# Substitutions in a nanobody against a nucleotidyltransferase substrate binding protein

The target is a nucleotidyltransferase substrate binding protein from Pseudomonadota.

Target sequence: MSELIISHLKKAILTLEEALNASLKKPEDKLYRDATIQRFEYTYELSCKMLRRYLSHFSDSPENIKVMTFPELIRAAWKQKLLKSSWNIWYSFRDARNKSNHAYEENLAKQVYVKIPKFLEEASYLYDQMEKKLQ

Starting nanobody, numbered sequentially: EVQLVESGGGLVQAGGSLRLSCAASGSTSGSLYSRWYRQAPGKQRELVASIYNIGIAEYVDSVKGRFTISRDNAENTLYLQMNSLKPEDTAVYYCWDKRGALSRRDYWGQGTQVTVSS

In silico complex, binder last:
Amino acid sequence: MSELIISHLKKAILTLEEALNASLKKPEDKLYRDATIQRFEYTYELSCKMLRRYLSHFSDSPENIKVMTFPELIRAAWKQKLLKSSWNIWYSFRDARNKSNHAYEENLAKQVYVKIPKFLEEASYLYDQMEKKLQ
Amino acid sequence: EVQLVESGGGLVQAGGSLRLSCAASGSTSGSLYSRWYRQAPGKQRELVASIYNIGIAEYVDSVKGRFTISRDNAENTLYLQMNSLKPEDTAVYYCWDKRGALSRRDYWGQGTQVTVSS
């Protein structure tokens, strides 16, 4: 039985927040914005990965968790009270993650960027809920 | 340590306007988002509006189109412009601030009274 370690998610959240704060000090600097979006991509993927591993760790049927679609995963997280807001907010983060693949386009970069503070709020809540259960 | 002080409350007739201010003092780095809450007599405190550090605002349905939350980062001041006020808006209004995504510290002002007469 492997031990579940979620400390990488904590570090990713803090690193993303650092980038956002630096970007806000230089709002016209597209390089800071692009770096912030890149850290959002990583932190979003890690959030989903850690959520799936968390649910598998406590499940009688881990293989069922492994094959869950995104909607199933988010609904399972909601039922376990791991999400702060309504479960549909995470769909908006998935949409932002998909758009970030094209963040070289100014309009799409702006659409992704504006989601990052809300994502930080929701991801930090998710992390805190998982941490409480593990300790 | 951050201190939040609200001002701008008072008595106003229905249909009128007020602008609330919330001045922050002390270290203000790392703020992620700020909110206005209100509490009417005998009721639970309720969220009114939120603003994230990038300037994106969110509102509860009952105040959409009438209230505007804004923030002056240079002055470390949060605002709530309240237009078309109704007697139902009568409450003590509190500002609130969150420091850091994983910080356990959040800060409350002491509140300012808004009274809307018929």

Every structure and effect described here comes from computational prediction rather than measurement.

## G100S and A101P

Incorporating G100S and A101P is predicted to reduce affinity sharply. In the starting binder's CDR3, Gly100 grazes target Glu17, while Ala101 rests against target Leu120 and hydrogen-bonds through its backbone to Glu17 and Ser124. Proline lacks an amide hydrogen and may disrupt this bonding, although the design yields no reliable pose to inspect.

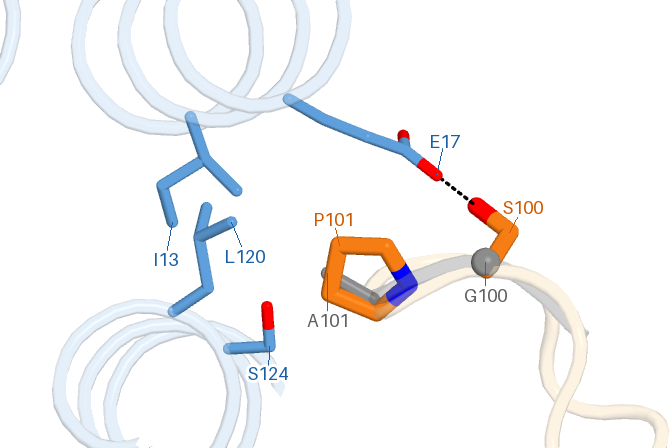
A101P and G100S near target Glu17, Leu120 and Ser124, with old side chains gray, new ones orange and target residues blue. Dashes in these pictures mark polar contacts in a single prediction; the text counts only contacts that most of the models share.

## L32Y, Y33D, N53V and A101Q

With L32Y, Y33D, N53V and A101Q, the modelled association deteriorates severely, leaving the binding geometry uncertain. All four original residues touch the target. In CDR1, Leu32 lies against target Pro117 and Leu120, and Tyr33 hydrogen-bonds to target Lys84 and Glu121; in CDR2, Asn53 meets target Leu24. No single substitution can be blamed.

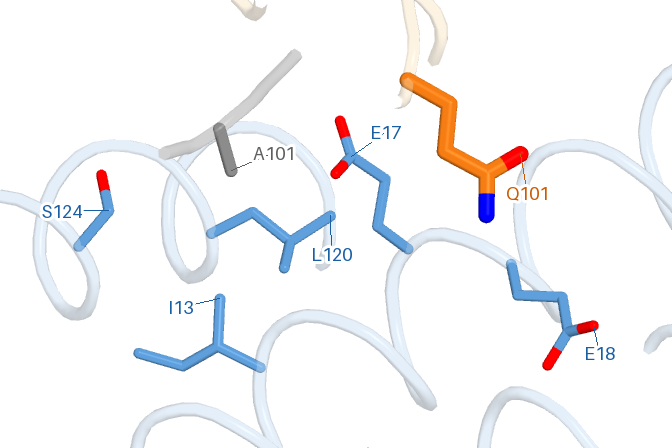
A101Q, overlaid on the earlier pose, near target Glu17, Leu120 and Ser124.

## Y33D and I54M

As for Y33D and I54M, the binder is expected to bind far worse, and cannot be placed reliably. Aspartate may be repelled by target Glu121, which Tyr33 engages. Methionine might also fit less snugly than Ile54 against target Leu24, Val114 and Pro117.

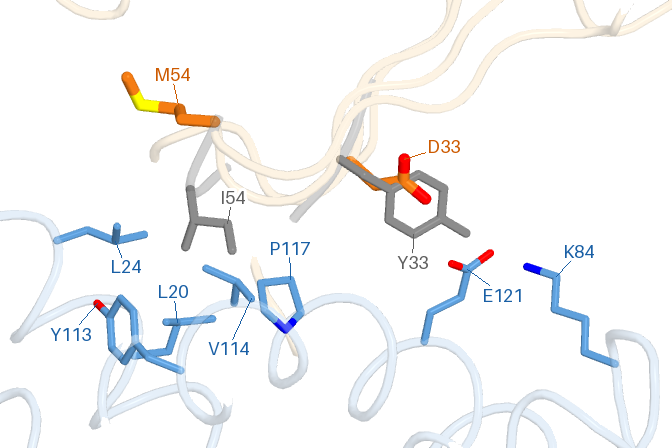
I54M and Y33D, overlaid on the earlier pose, near target Leu24, Val114, Pro117 and Glu121.

## I54V and I56V

I54V and I56V raise predicted binding over the starting binder, making this the best design so far. Val54 keeps target Val114 and Pro117 and exchanges Leu24 for Tyr113. Val56 packs against target Val114, which Ile56 only brushes. The shorter branched side chains plausibly let CDR2 settle onto this hydrophobic patch, though their contributions cannot be separated.

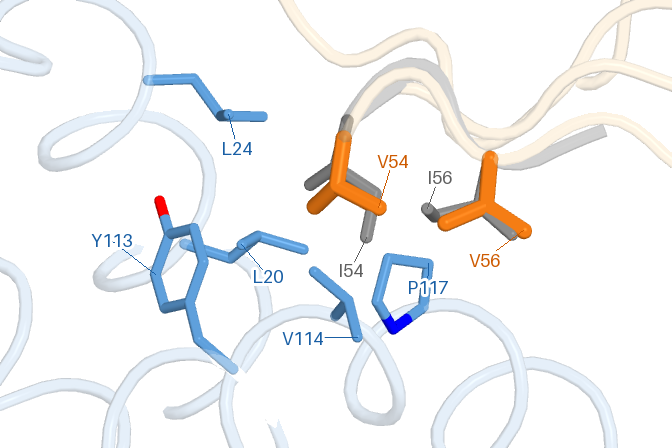
I54V and I56V beside target Leu24, Tyr113, Val114 and Pro117.

## R35N, N53P, V54R and R104G

Incorporating R35N, N53P, V54R and R104G greatly lowers computed affinity, and no dependable pose emerges. The design removes two salt bridges, from binder Arg35 to target Glu121 and from binder Arg104 to target Asp128. It also constrains the CDR2 backbone and puts a charge on Val54's hydrophobic patch. Any of these could contribute.

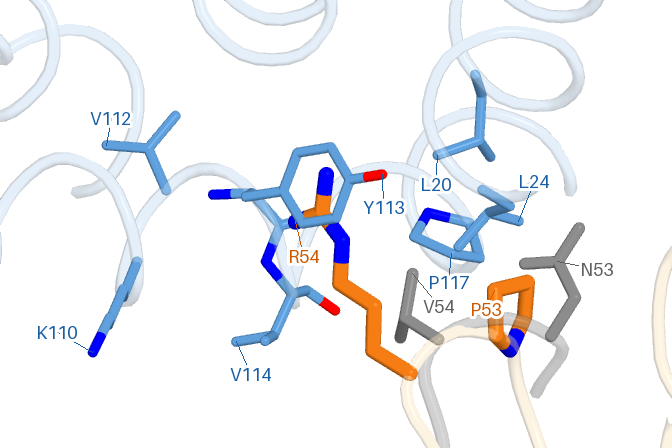
V54R and N53P, overlaid on the earlier pose, near target Leu24, Tyr113, Val114 and Pro117.

## L32K, V56I, A101N and L102Y

With L32K, V56I, A101N and L102Y, the predicted association weakens greatly and the binder's position becomes unclear. Lysine brings a charge to the nonpolar contact of Leu32, isoleucine reverses an earlier substitution, and asparagine enlarges Ala101. Tyrosine may be too bulky where Leu102 nestles among target Lys10, Ile13, Leu14 and Ser124.

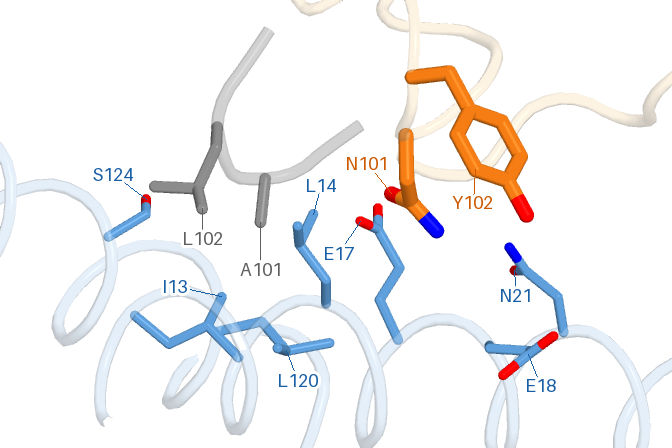
L102Y and A101N, overlaid on the earlier pose, near target Ile13, Leu14, Glu17 and Ser124.

## Y52A and L102Y

As for Y52A and L102Y, the binder fares far worse in the prediction, with no trustworthy placement. Binder Tyr52 lies against target Pro117, Lys118 and Glu121 and hydrogen-bonds to the latter two. Alanine offers neither ring nor hydroxyl, a likely cost, although Tyr102 may share responsibility.

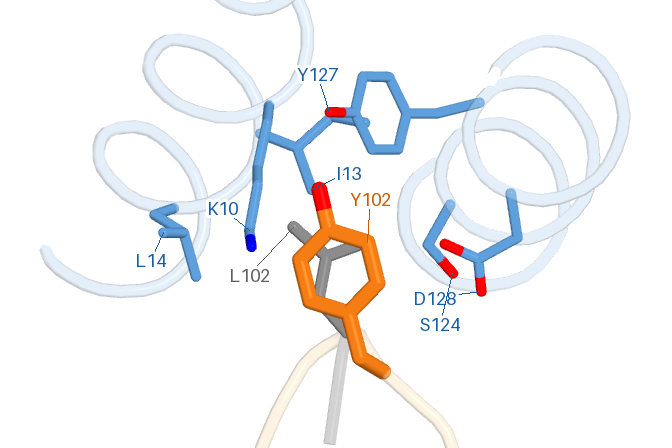
L102Y near target Lys10, Ile13, Leu14 and Ser124.

## L32F

L32F lowers predicted binding relative to the best design so far. Phenylalanine retains leucine's contacts with target Pro117 and Leu120, and binder Val54 gains target Leu20 and Leu24. However, neighbouring Tyr33 loses its hydrogen bonds to target Lys84 and Glu121, and its packing on Glu121. In this setting, the larger ring seems to cost more than it brings.

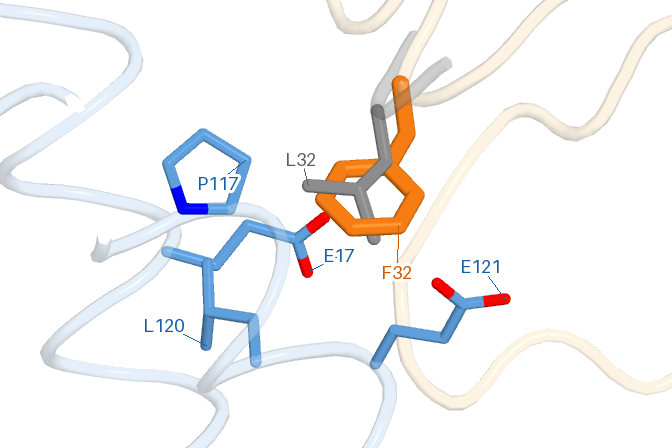
L32F beside target Pro117, Leu120 and Glu121.

## A101H

Incorporating A101H is expected to reduce affinity steeply, and the complex cannot be modelled with confidence. Ala101 sits close to target Glu17, Leu120 and Ser124. With the surrounding binder residues as they stand, an imidazole ring may be hard to accommodate.

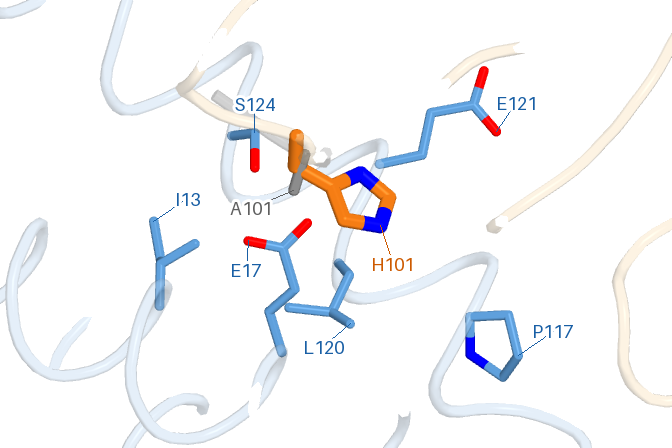
A101H near target Ile13, Glu17, Leu120 and Ser124.

## G100S

With G100S, the modelled association improves, and serine joins the two valines in the best design so far. Whereas glycine scarcely reaches target Glu17, serine hydrogen-bonds to it, adding a polar contact with little bulk. This suggests that proline causes the loss in the first design, although that design also lacks the valines.

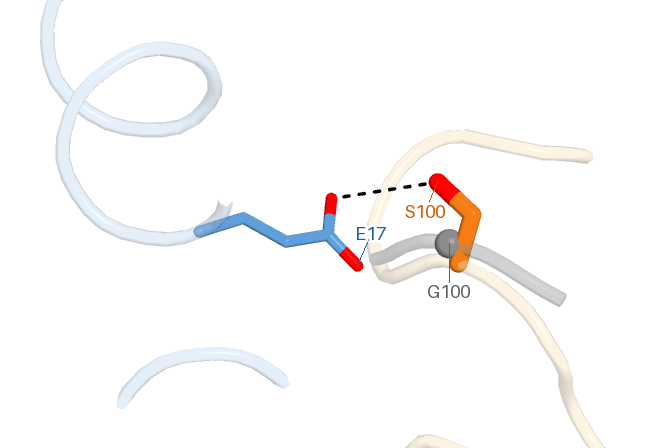
G100S beside target Glu17.

## Y52Q and S100Y

As for Y52Q and S100Y, the binder is predicted to bind much more weakly, without a settled pose. Glutamine can hydrogen-bond but lacks the ring that Tyr52 lays on target Pro117 and Lys118. Tyrosine at 100 may be too long to reproduce serine's bond to target Glu17.

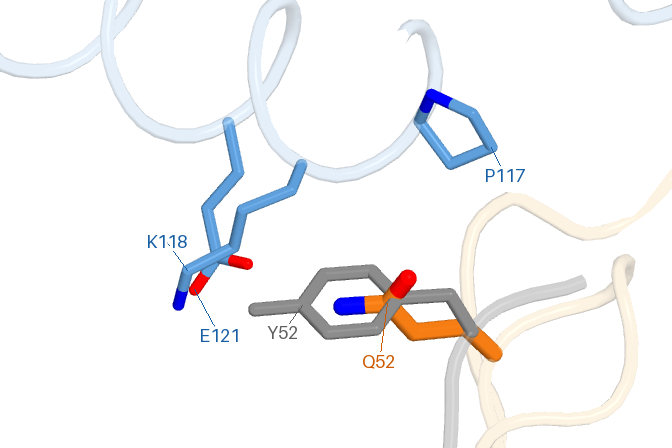
Y52Q near target Pro117, Lys118 and Glu121.

## Y33H, R35Y, E58Q and L102Q

Y33H, R35Y, E58Q and L102Q bring predicted binding far below the best design so far, and leave the pose unresolved. Binder Arg35 and Glu58 give up the charges that pair with target Glu121 and Lys118, respectively. The substitutions also alter Tyr33's hydrogen-bonding group and Leu102's hydrophobic contact, so the cause is ambiguous.

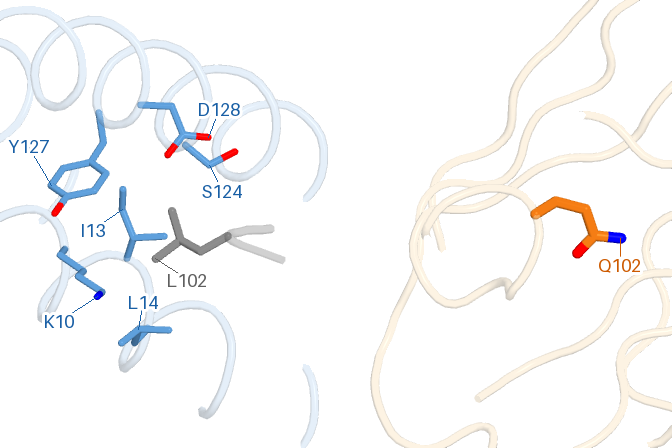
L102Q, overlaid on the earlier pose, near target Ile13, Leu14 and Ser124.

## L32R and Y33R

Incorporating L32R and Y33R cuts computed affinity heavily. Both arginines form salt bridges with target Glu121, but position 32 leaves target Pro117 and Leu120, and Arg33 approaches the like charge of target Lys118. The binder also loses the salt bridges of Arg35 and Glu58. Crowding positive charge around Glu121 apparently displaces more useful contacts than it creates.

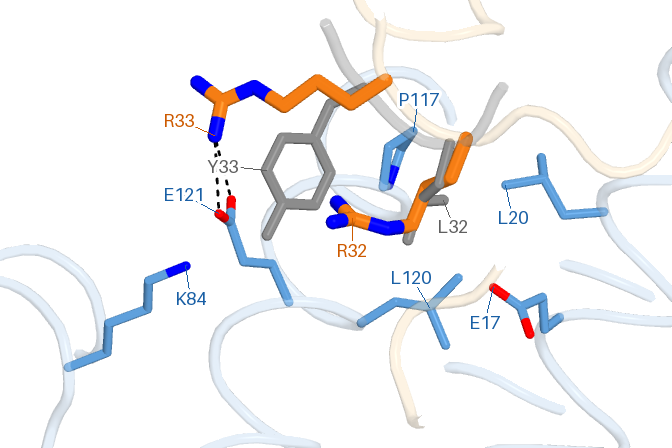
L32R and Y33R near target Pro117, Leu120 and Glu121.

## Y33N, V54R, V56L and L102I

With Y33N, V54R, V56L and L102I, the expected association deteriorates drastically, and no credible arrangement is found. Arginine again replaces Val54 on the hydrophobic patch at target Tyr113, Val114 and Pro117, making it a reasonable suspect. Yet the design also shortens Tyr33 and reshapes two of the binder's aliphatic contacts.

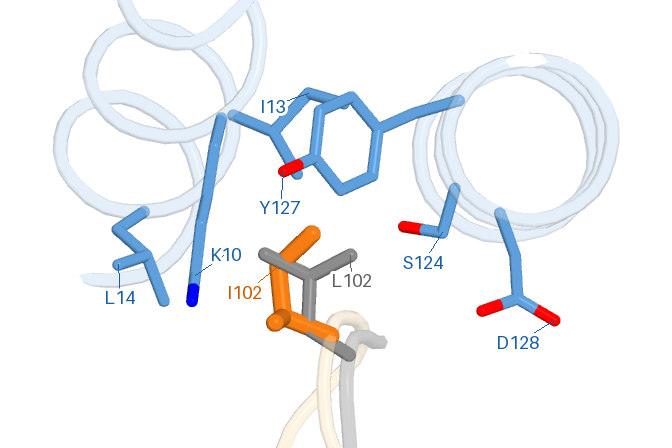
L102I near target Ile13, Leu14 and Ser124.

## G30I and L32F

As for G30I and L32F, the binder ends up binding better in the model, and both are carried forward. Gly30 has no stable target contact, whereas Ile30 packs against target Leu24 and Lys25. Phe32 adds target Glu121 to Pro117 and Leu120, while binder Tyr33 loses most of its engagement. Since L32F alone is unfavorable earlier, the new isoleucine contact may explain the gain, but Ser100 is now also present.

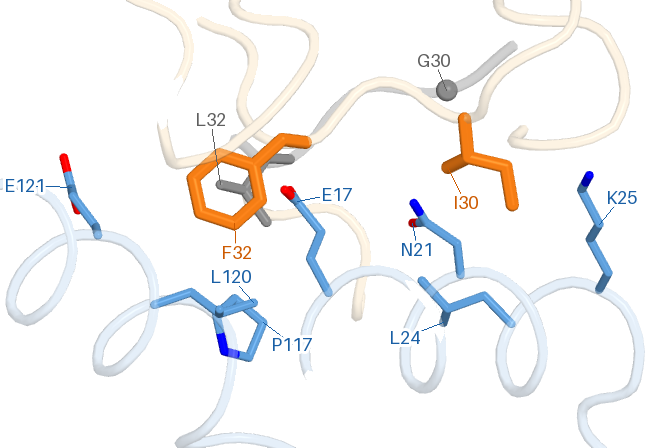
L32F and G30I beside target Leu24, Lys25, Pro117, Leu120 and Glu121.

## T28D, Y33Q, A101H and L102D

T28D, Y33Q, A101H and L102D lift predicted binding above the best design so far, and all are retained. Asp28 newly skims target Lys25, and Gln33, like the tyrosine it replaces, hardly meets target Glu121.

The larger changes lie in CDR3. His101 keeps alanine's backbone bond to target Glu17 and contact with Leu120, adds packing against Ile13 and Glu17, and hydrogen-bonds to Glu17 and Ser124. Asp102 trades leucine's packing on target Ile13, Leu14 and Ser124 for a salt bridge with Lys10, despite lying near the negative Glu17. Elsewhere, binder Phe32 releases target Leu120, Tyr52 releases Lys118, and Arg104 loses its bridge to Asp128.

Histidine's earlier loss suggests that it depends on context. Replacing Leu102 may make room for it, but no design isolates that effect.

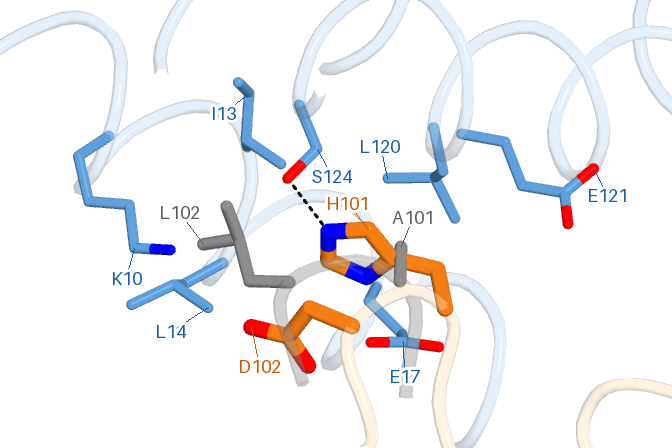
A101H and L102D among target Lys10, Ile13, Glu17, Leu120 and Ser124.

## F32A and V56R

Incorporating F32A and V56R is predicted to reduce affinity substantially, leaving no convincing pose. Alanine removes the ring that covers target Pro117 and Glu121, and arginine puts a long, charged side chain where Val56 meets target Val114. Both plausibly undermine packing.

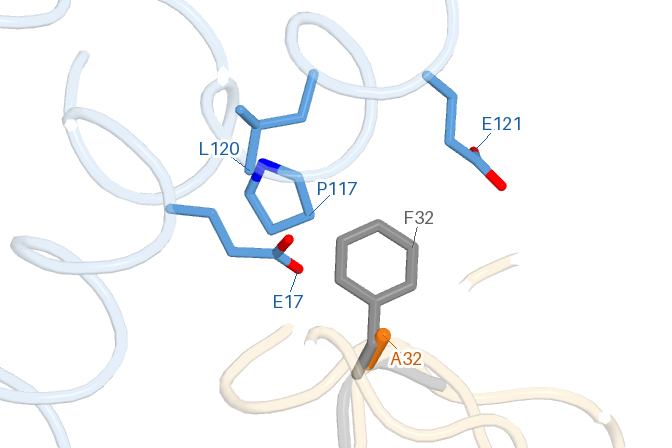
F32A, overlaid on the earlier pose, near target Pro117, Leu120 and Glu121.

## The resulting design and the target's preferences

The best design overall carries T28D, G30I, L32F, Y33Q, I54V, I56V, G100S, A101H and L102D. It is predicted to bind far better than the starting nanobody, through a confidently modelled interface.

Final sequence: EVQLVESGGGLVQAGGSLRLSCAASGSDSISFQSRWYRQAPGKQRELVASIYNVGVAEYVDSVKGRFTISRDNAENTLYLQMNSLKPEDTAVYYCWDKRSHDSRRDYWGQGTQVTVSS

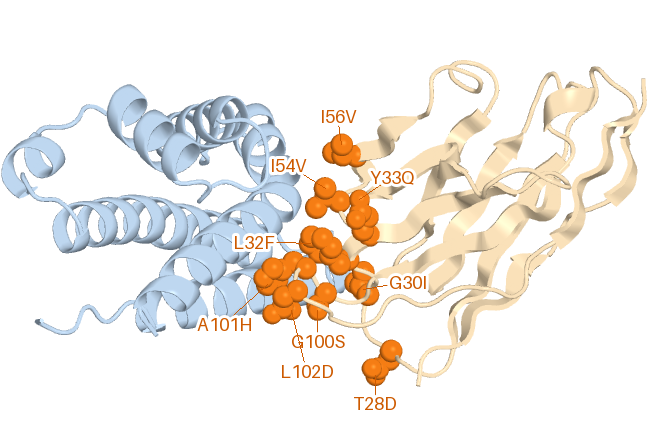
The whole final complex, with the target pale blue, the binder pale orange and side chains that differ from the start as orange spheres.

The predictions favor nonpolar packing from CDR1 and CDR2 on the target's helices. Binder Ile30 covers target Leu24 and Lys25, with Asn53 also on Leu24, and compact valines at 54 and 56 suit the patch around target Val114. Aromatic rings at 32 and 52 lie over target Pro117 and Glu121, although Phe32 is favored only in designs containing Ile30 and Ser100. Target Glu121 also takes a hydrogen bond from binder Tyr52 and a salt bridge from binder Lys98.

In CDR3, the predictions favor polar side chains. A small serine at 100 improves the design, though its bond to target Glu17 is not among the final interface's main contacts. Histidine at 101 engages target Glu17 and Ser124, and is favored in combination with aspartate at 102, facing target Lys10.

Designs with positive charge at binder positions 32, 54 or 56, a replacement for Tyr52, proline at 101 or tyrosine at 102 are all predicted to bind far worse. These are choices to avoid, with the reservation that each appears only alongside other substitutions.